Client: The target is a sensory box histidine kinase from the Pseudomonas syringae group, possibly just one domain of it.

Target sequence: MRLHLAGQDREIAQHIDALRESEHQFRTLADNMSQLAWTASPRGQAHWYNERWYAYTGTSLEAMKVLGWRSLLHPEHRERVLARLQYCFSTGSIWEDTFPLRGKDGVFNWFLSRALPMRDAQGHITHWHSYRHYGSGQR

Starting minibinder: MTTEEKLIKRMEELEKQVAKLGFTPGIPLYDIYKSSKSPVEFHDKITAQVKNLDNKELKRLVYKEAFELAVLFYKAQNE

The predicted pose of the binder on its target:
Amino acid sequence: MRLHLAGQDREIAQHIDALRESEHQFRTLADNMSQLAWTASPRGQAHWYNERWYAYTGTSLEAMKVLGWRSLLHPEHRERVLARLQYCFSTGSIWEDTFPLRGKDGVFNWFLSRALPMRDAQGHITHWHSYRHYGSGQR
Amino acid sequence: MTTEEKLIKRMEELEKQVAKLGFTPGIPLYDIYKSSKSPVEFHDKITAQVKNLDNKELKRLVYKEAFELAVLFYKAQNE
């Protein structure tokens, strides 16, 4: 019993360390890529945004936790984008879409966005990495 | 000045700016404020007032200000 429990504790700790390293690598790359980026829980609740996101949107982490990035979606595209994103979260599929996102001045610019599921050794989604760049969707 | 006072003052300023842009009868911001239960609802009700209008300048103003007002709404609820 105790050896079995101790083995489970070590395995859990190893998984936590791997997840933290993967998330750190993503954040480092996103900061270097000049992209708007966020990470999210398996259910899609964003918990980190990069500095470029805040510079473009004119928001803060508190505002994002309160209103969500959904509030920055253009009203004419919001339902479509969220429905497709929710489908991808529920199925574990890579999400890719183009849509207008509000900047700090109230102007919407088109972005090509992707969200990728990150998985543990058992194949369970542990978090999502999402990033955006000014997209050909403006066309 | 309390957060609620900041919120009301900013709502009044938006009403003036909307009127200056010729949108009548204006946005019923105080009624929306009273009827809203959450910051997201407050934001969405404000933006709904203009989303179908053909006036880009008005939309930019309202989309920008609705987000700021909703943040103040949240803060006022938690003070």

Consultant: All structures and outcomes here are computed, so each verdict rests on a modelled interface and not on a measurement.

Client: The first candidate is A70H. The binder's A70, in helix 4, packs against target L67. What happens?

Consultant: It is predicted to diminish binding sharply, and no reliable pose emerges. Alanine probably fits a tight space that cannot take a ring.

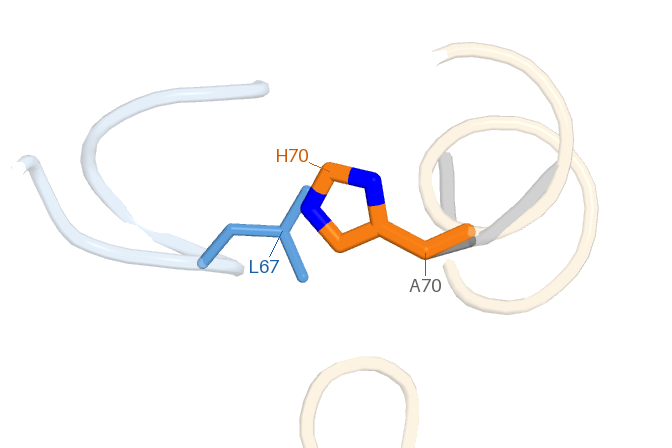
A70H overlaid on the starting pose near target L67, with the old side chain gray, the new one orange and target residues blue. Dashes in these pictures mark polar contacts in a single prediction; a bond that most other predictions lack is treated as absent in the text.

Client: What about Y74L, further along that helix, where tyrosine rests on target V66?

Consultant: Predicted binding falls steeply, again without a trustworthy pose. Leucine may lack the reach or polar character this site needs.

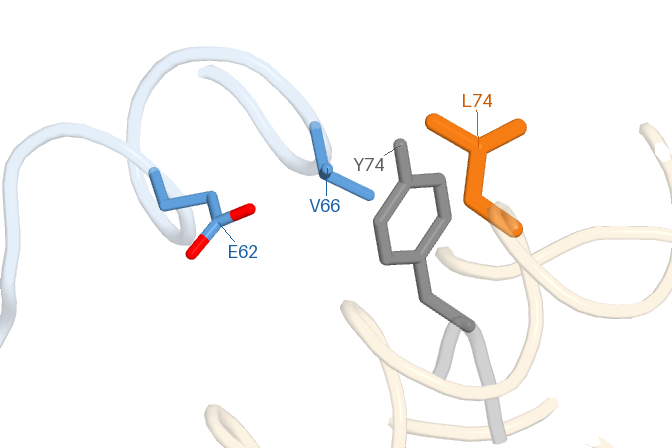
Y74L with target E62 and V66.

Client: And Y74R, replacing that same tyrosine on target V66?

Consultant: This is predicted to boost binding and becomes the best design so far. Arginine keeps the contact, perhaps because its long stem can cover valine while its tip stays in water. The pose also shifts: binder K56 and K59 reach target D105, binder H43 moves from target S71 to L67, and binder D44 loses its salt bridges to target R70 and R78. The gain may therefore be partly indirect.

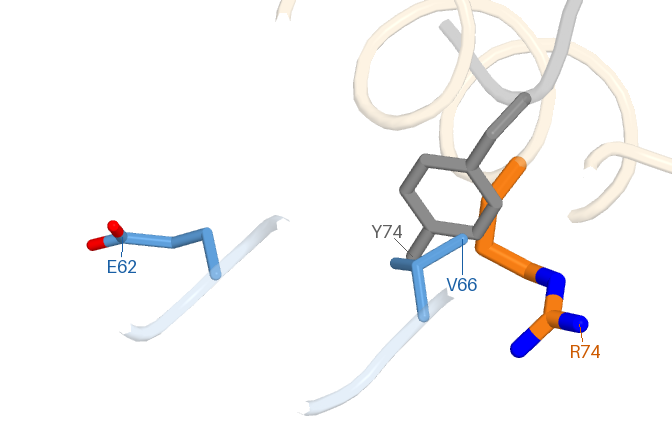
Y74R with target E62 and V66.

Client: Keeping R74, what does K51F do? The lysine sits in a binder loop with no lasting target contact.

Consultant: It is predicted to boost binding, so it joins Y74R in the best design so far. Phenylalanine settles against target P75 and F108, probably burying nonpolar surface that lysine left unused. Binder D44 also gains a hydrogen bond to target S71.

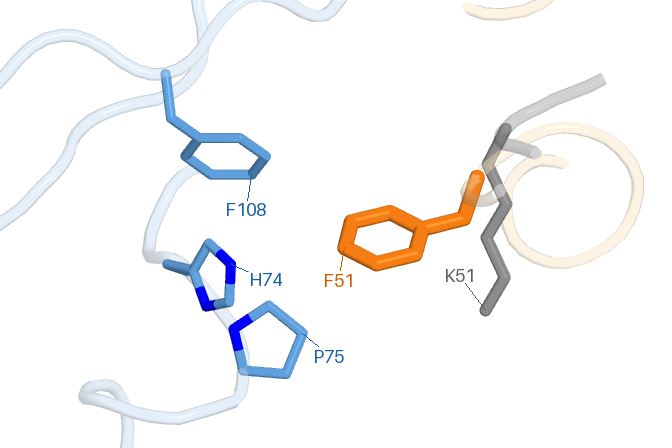
K51F with target H74, P75 and F108.

Client: On that design, how does K56Q fare? This helix 4 lysine lies against target D105 and V107.

Consultant: It is expected to diminish binding. Glutamine only grazes target D105, G106 and V107. Lysine's length and positive charge plausibly suit this aspartate-bearing loop better.

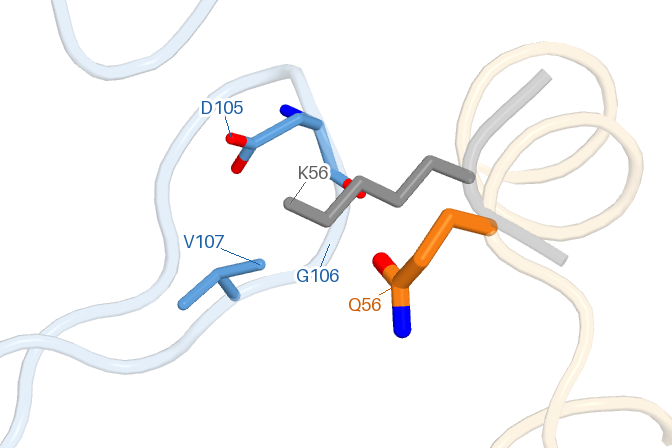
K56Q with target D105, G106 and V107.

Client: Nearby, binder K59 just brushes target K104, D105 and G106. What about K59H?

Consultant: The prediction is that it diminishes binding greatly. Histidine packs against target G106, while binder Y63 loses target D105 and binder D44 trades target S71 for R70. A rigid ring may disturb the fit along this loop.

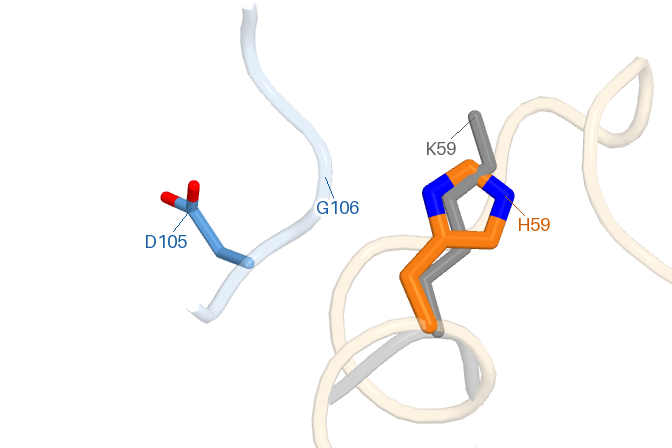
K59H with target D105 and G106.

Client: And V71L? The helix 4 valine touches target E62 and A63.

Consultant: That is predicted to diminish binding. Leucine keeps target E62 but contacts V66 instead of A63. The shorter valine probably nests better against this target helix.

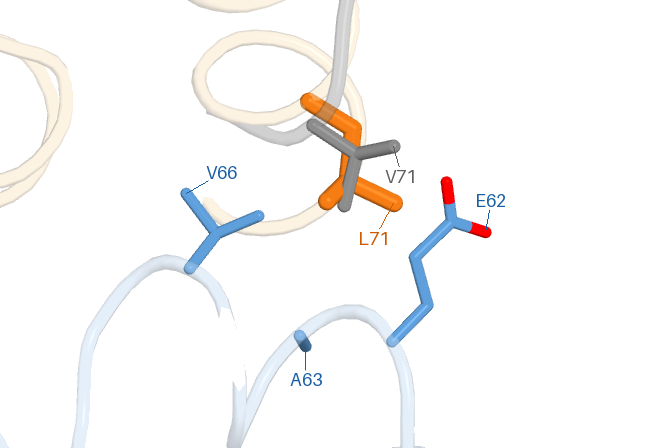
V71L with target E62, A63 and V66.

Client: Binder Y63, also in helix 4, leans on target R102, D105 and G106. What comes of Y63F?

Consultant: A large drop in binding is predicted. Phenylalanine touches the same three residues, although binder K56 loses target V107 and binder F67 loses target L72. A wholly nonpolar ring may be poorly suited to these charged neighbours.

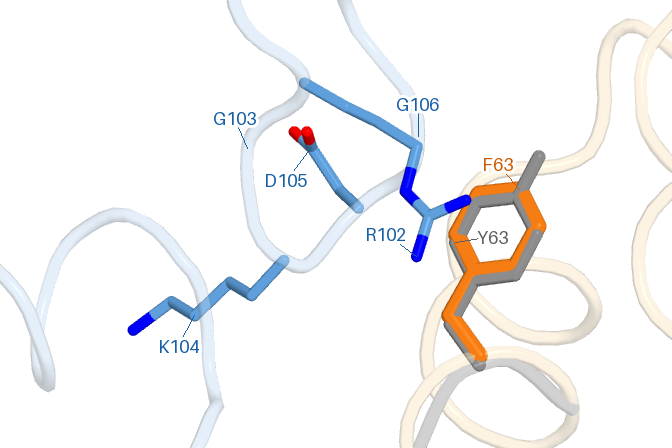
Y63F with target R102 through G106.

Client: What about R74H, where the arginine now covers target V66?

Consultant: Predicted binding is essentially unchanged, so R74 stays. Histidine also packs on target V66, which suggests that a full positive charge is unnecessary and that different polar side chains can serve.

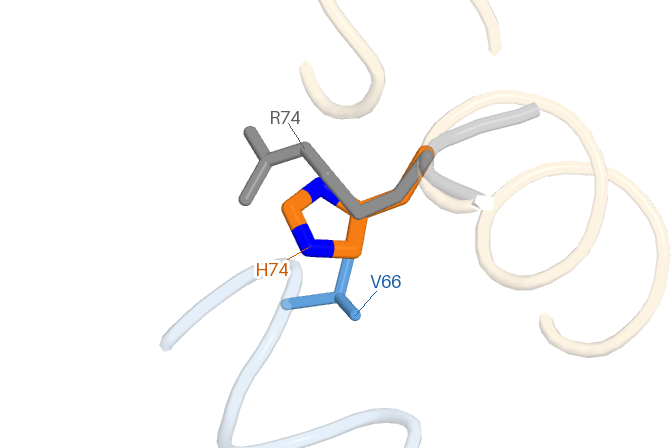
R74H with target V66.

Client: How about K59R, at the lysine that skims target K104, D105 and G106?

Consultant: It is predicted to diminish binding severely. Arginine makes only glancing contact with target D105, G106 and V107, and binder Y63 again loses target D105. Keeping the charge is not enough. Both replacements have bulkier ends than lysine, but such light contacts don't explain losses this large.

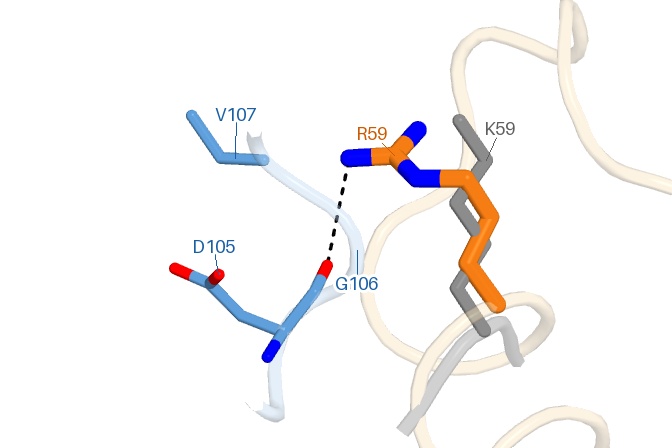
K59R with target D105, G106 and V107.

Client: And Y63N, replacing the tyrosine against target R102, D105 and G106?

Consultant: Binding is predicted to stay about level, and Y63 is retained. Asparagine touches only target R102, so the ring seems dispensable. Given the phenylalanine result, a polar group may matter more here than contact area.

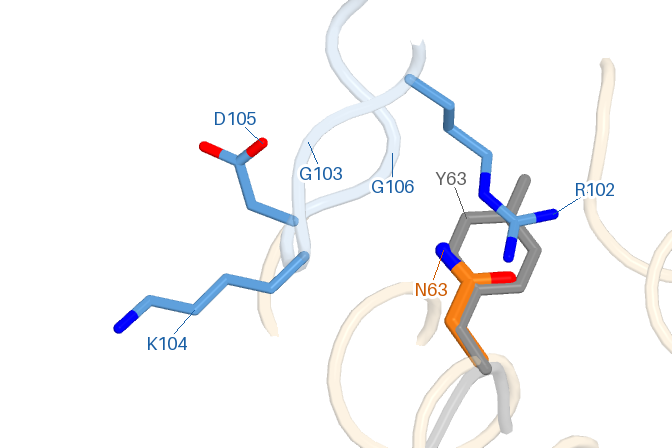
Y63N with target R102 through G106.

Client: What does Y63P do at that same site beside target R102, D105 and G106?

Consultant: Proline is predicted to diminish binding. Like asparagine it contacts only target R102, but it has no polar side chain and cannot donate a backbone hydrogen bond, so it may strain helix 4. Several contacts elsewhere rearrange too.

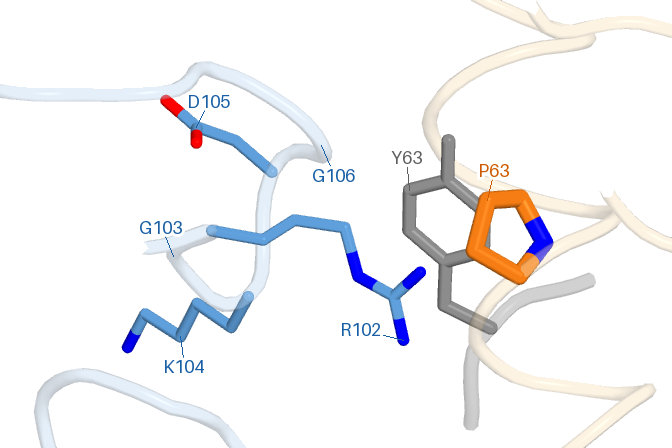
Y63P with target R102 through G106.

Client: The binder's F51 sits on target P75 and F108. What is the outcome of F51H?

Consultant: It is expected to diminish binding. Histidine holds no stable target contact, and the hydrogen bond from binder D44 to target S71 disappears. The smaller, more polar ring is probably a poor match for this hydrophobic patch.

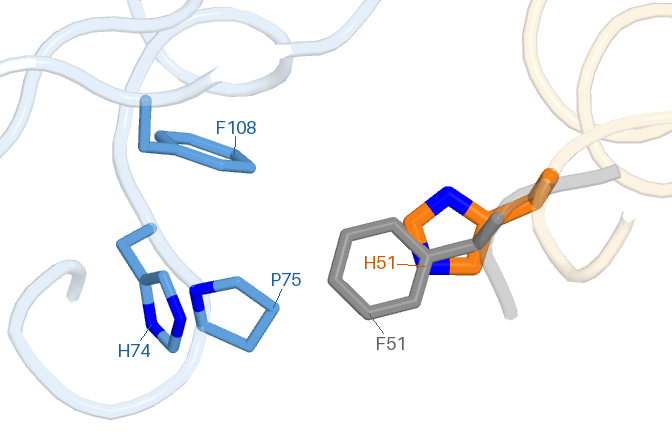
F51H with target H74, P75 and F108.

Client: In helix 4, binder R60 packs against target K104, putting two positive charges close together. What about R60Q?

Consultant: That is predicted to diminish binding. Glutamine lies on target D105 instead. Binder K56 forms a salt bridge with that aspartate but loses target V107. Arginine's packing along the loop may outweigh the repulsion.

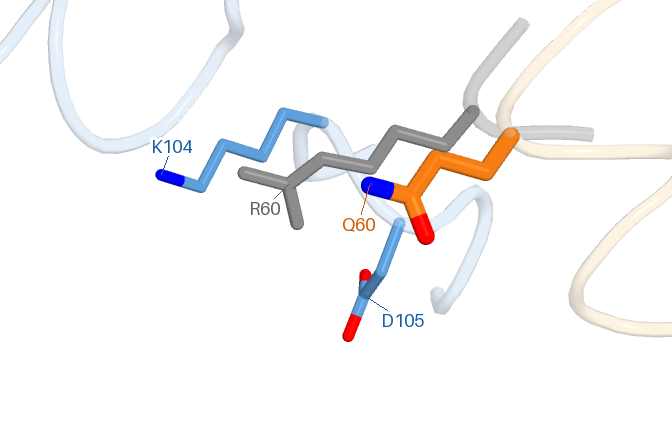
R60Q with target K104 and D105.

Client: And F51Y, at the phenylalanine touching target P75 and F108?

Consultant: The added hydroxyl is predicted to diminish binding. Tyrosine keeps both partners, so its contacts don't account for the drop. Together with histidine, it suggests that this patch prefers a purely nonpolar ring.

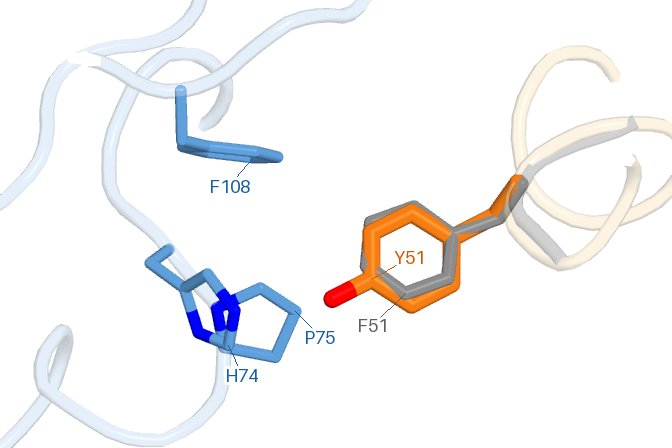
F51Y with target H74, P75 and F108.

Client: What about F67D? This helix 4 phenylalanine spreads across target G58, T59, A63, L67 and L72.

Consultant: It is predicted to boost binding and becomes the best design so far. Aspartate hydrogen bonds to target T59 and still packs on A63. Binder D44 loses its bond to target S71, and binder Y63 loses target D105. A short side chain with a specific polar partner may fit better than a bulky ring, despite covering less surface.

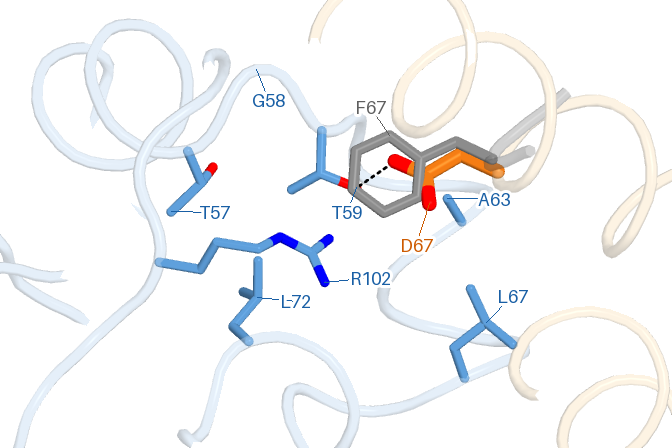
F67D with target T57, G58, T59, A63, L67, L72 and R102.

Client: Which design is best overall?

Consultant: The one carrying Y74R+K51F+F67D. It has a confidently modelled interface and is predicted to bind far better than the start.

Final sequence: MTTEEKLIKRMEELEKQVAKLGFTPGIPLYDIYKSSKSPVEFHDKITAQVFNLDNKELKRLVYKEADELAVLFRKAQNE

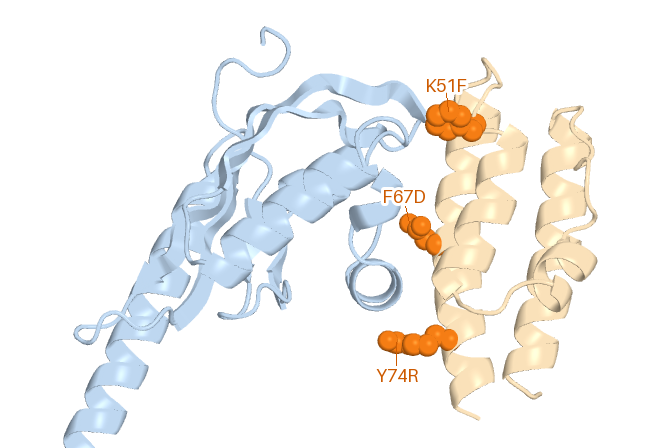
The whole final complex, with the target pale blue, the binder pale orange and side chains that differ from the start as orange spheres.

Client: So what does this target want from a binder?

Consultant: The predictions favor close packing along the target's helical E62, A63, V66 and L67. On the binder, that means a small A70, a compact V71 and a polar arginine or histidine at 74. Binder P39, V40 and H43 also cover this surface, and binder D44 and K75 form salt bridges with target R70 and E62 respectively, though none of those five was varied.

Around that helix, the predictions favor binder F51 as a nonpolar ring on target P75 and F108, and binder D67 as a hydrogen bond acceptor for target T59. Along the target's R102 to V107 stretch, they favor the binder's long, basic K56, K59 and R60, with tyrosine or asparagine at 63.

The binder replacements to avoid, by these predictions, are bulkier residues at 70 and 71, leucine at 74, polar rings at 51, phenylalanine or proline at 63, glutamine at 56 or 60, and histidine or even arginine at 59.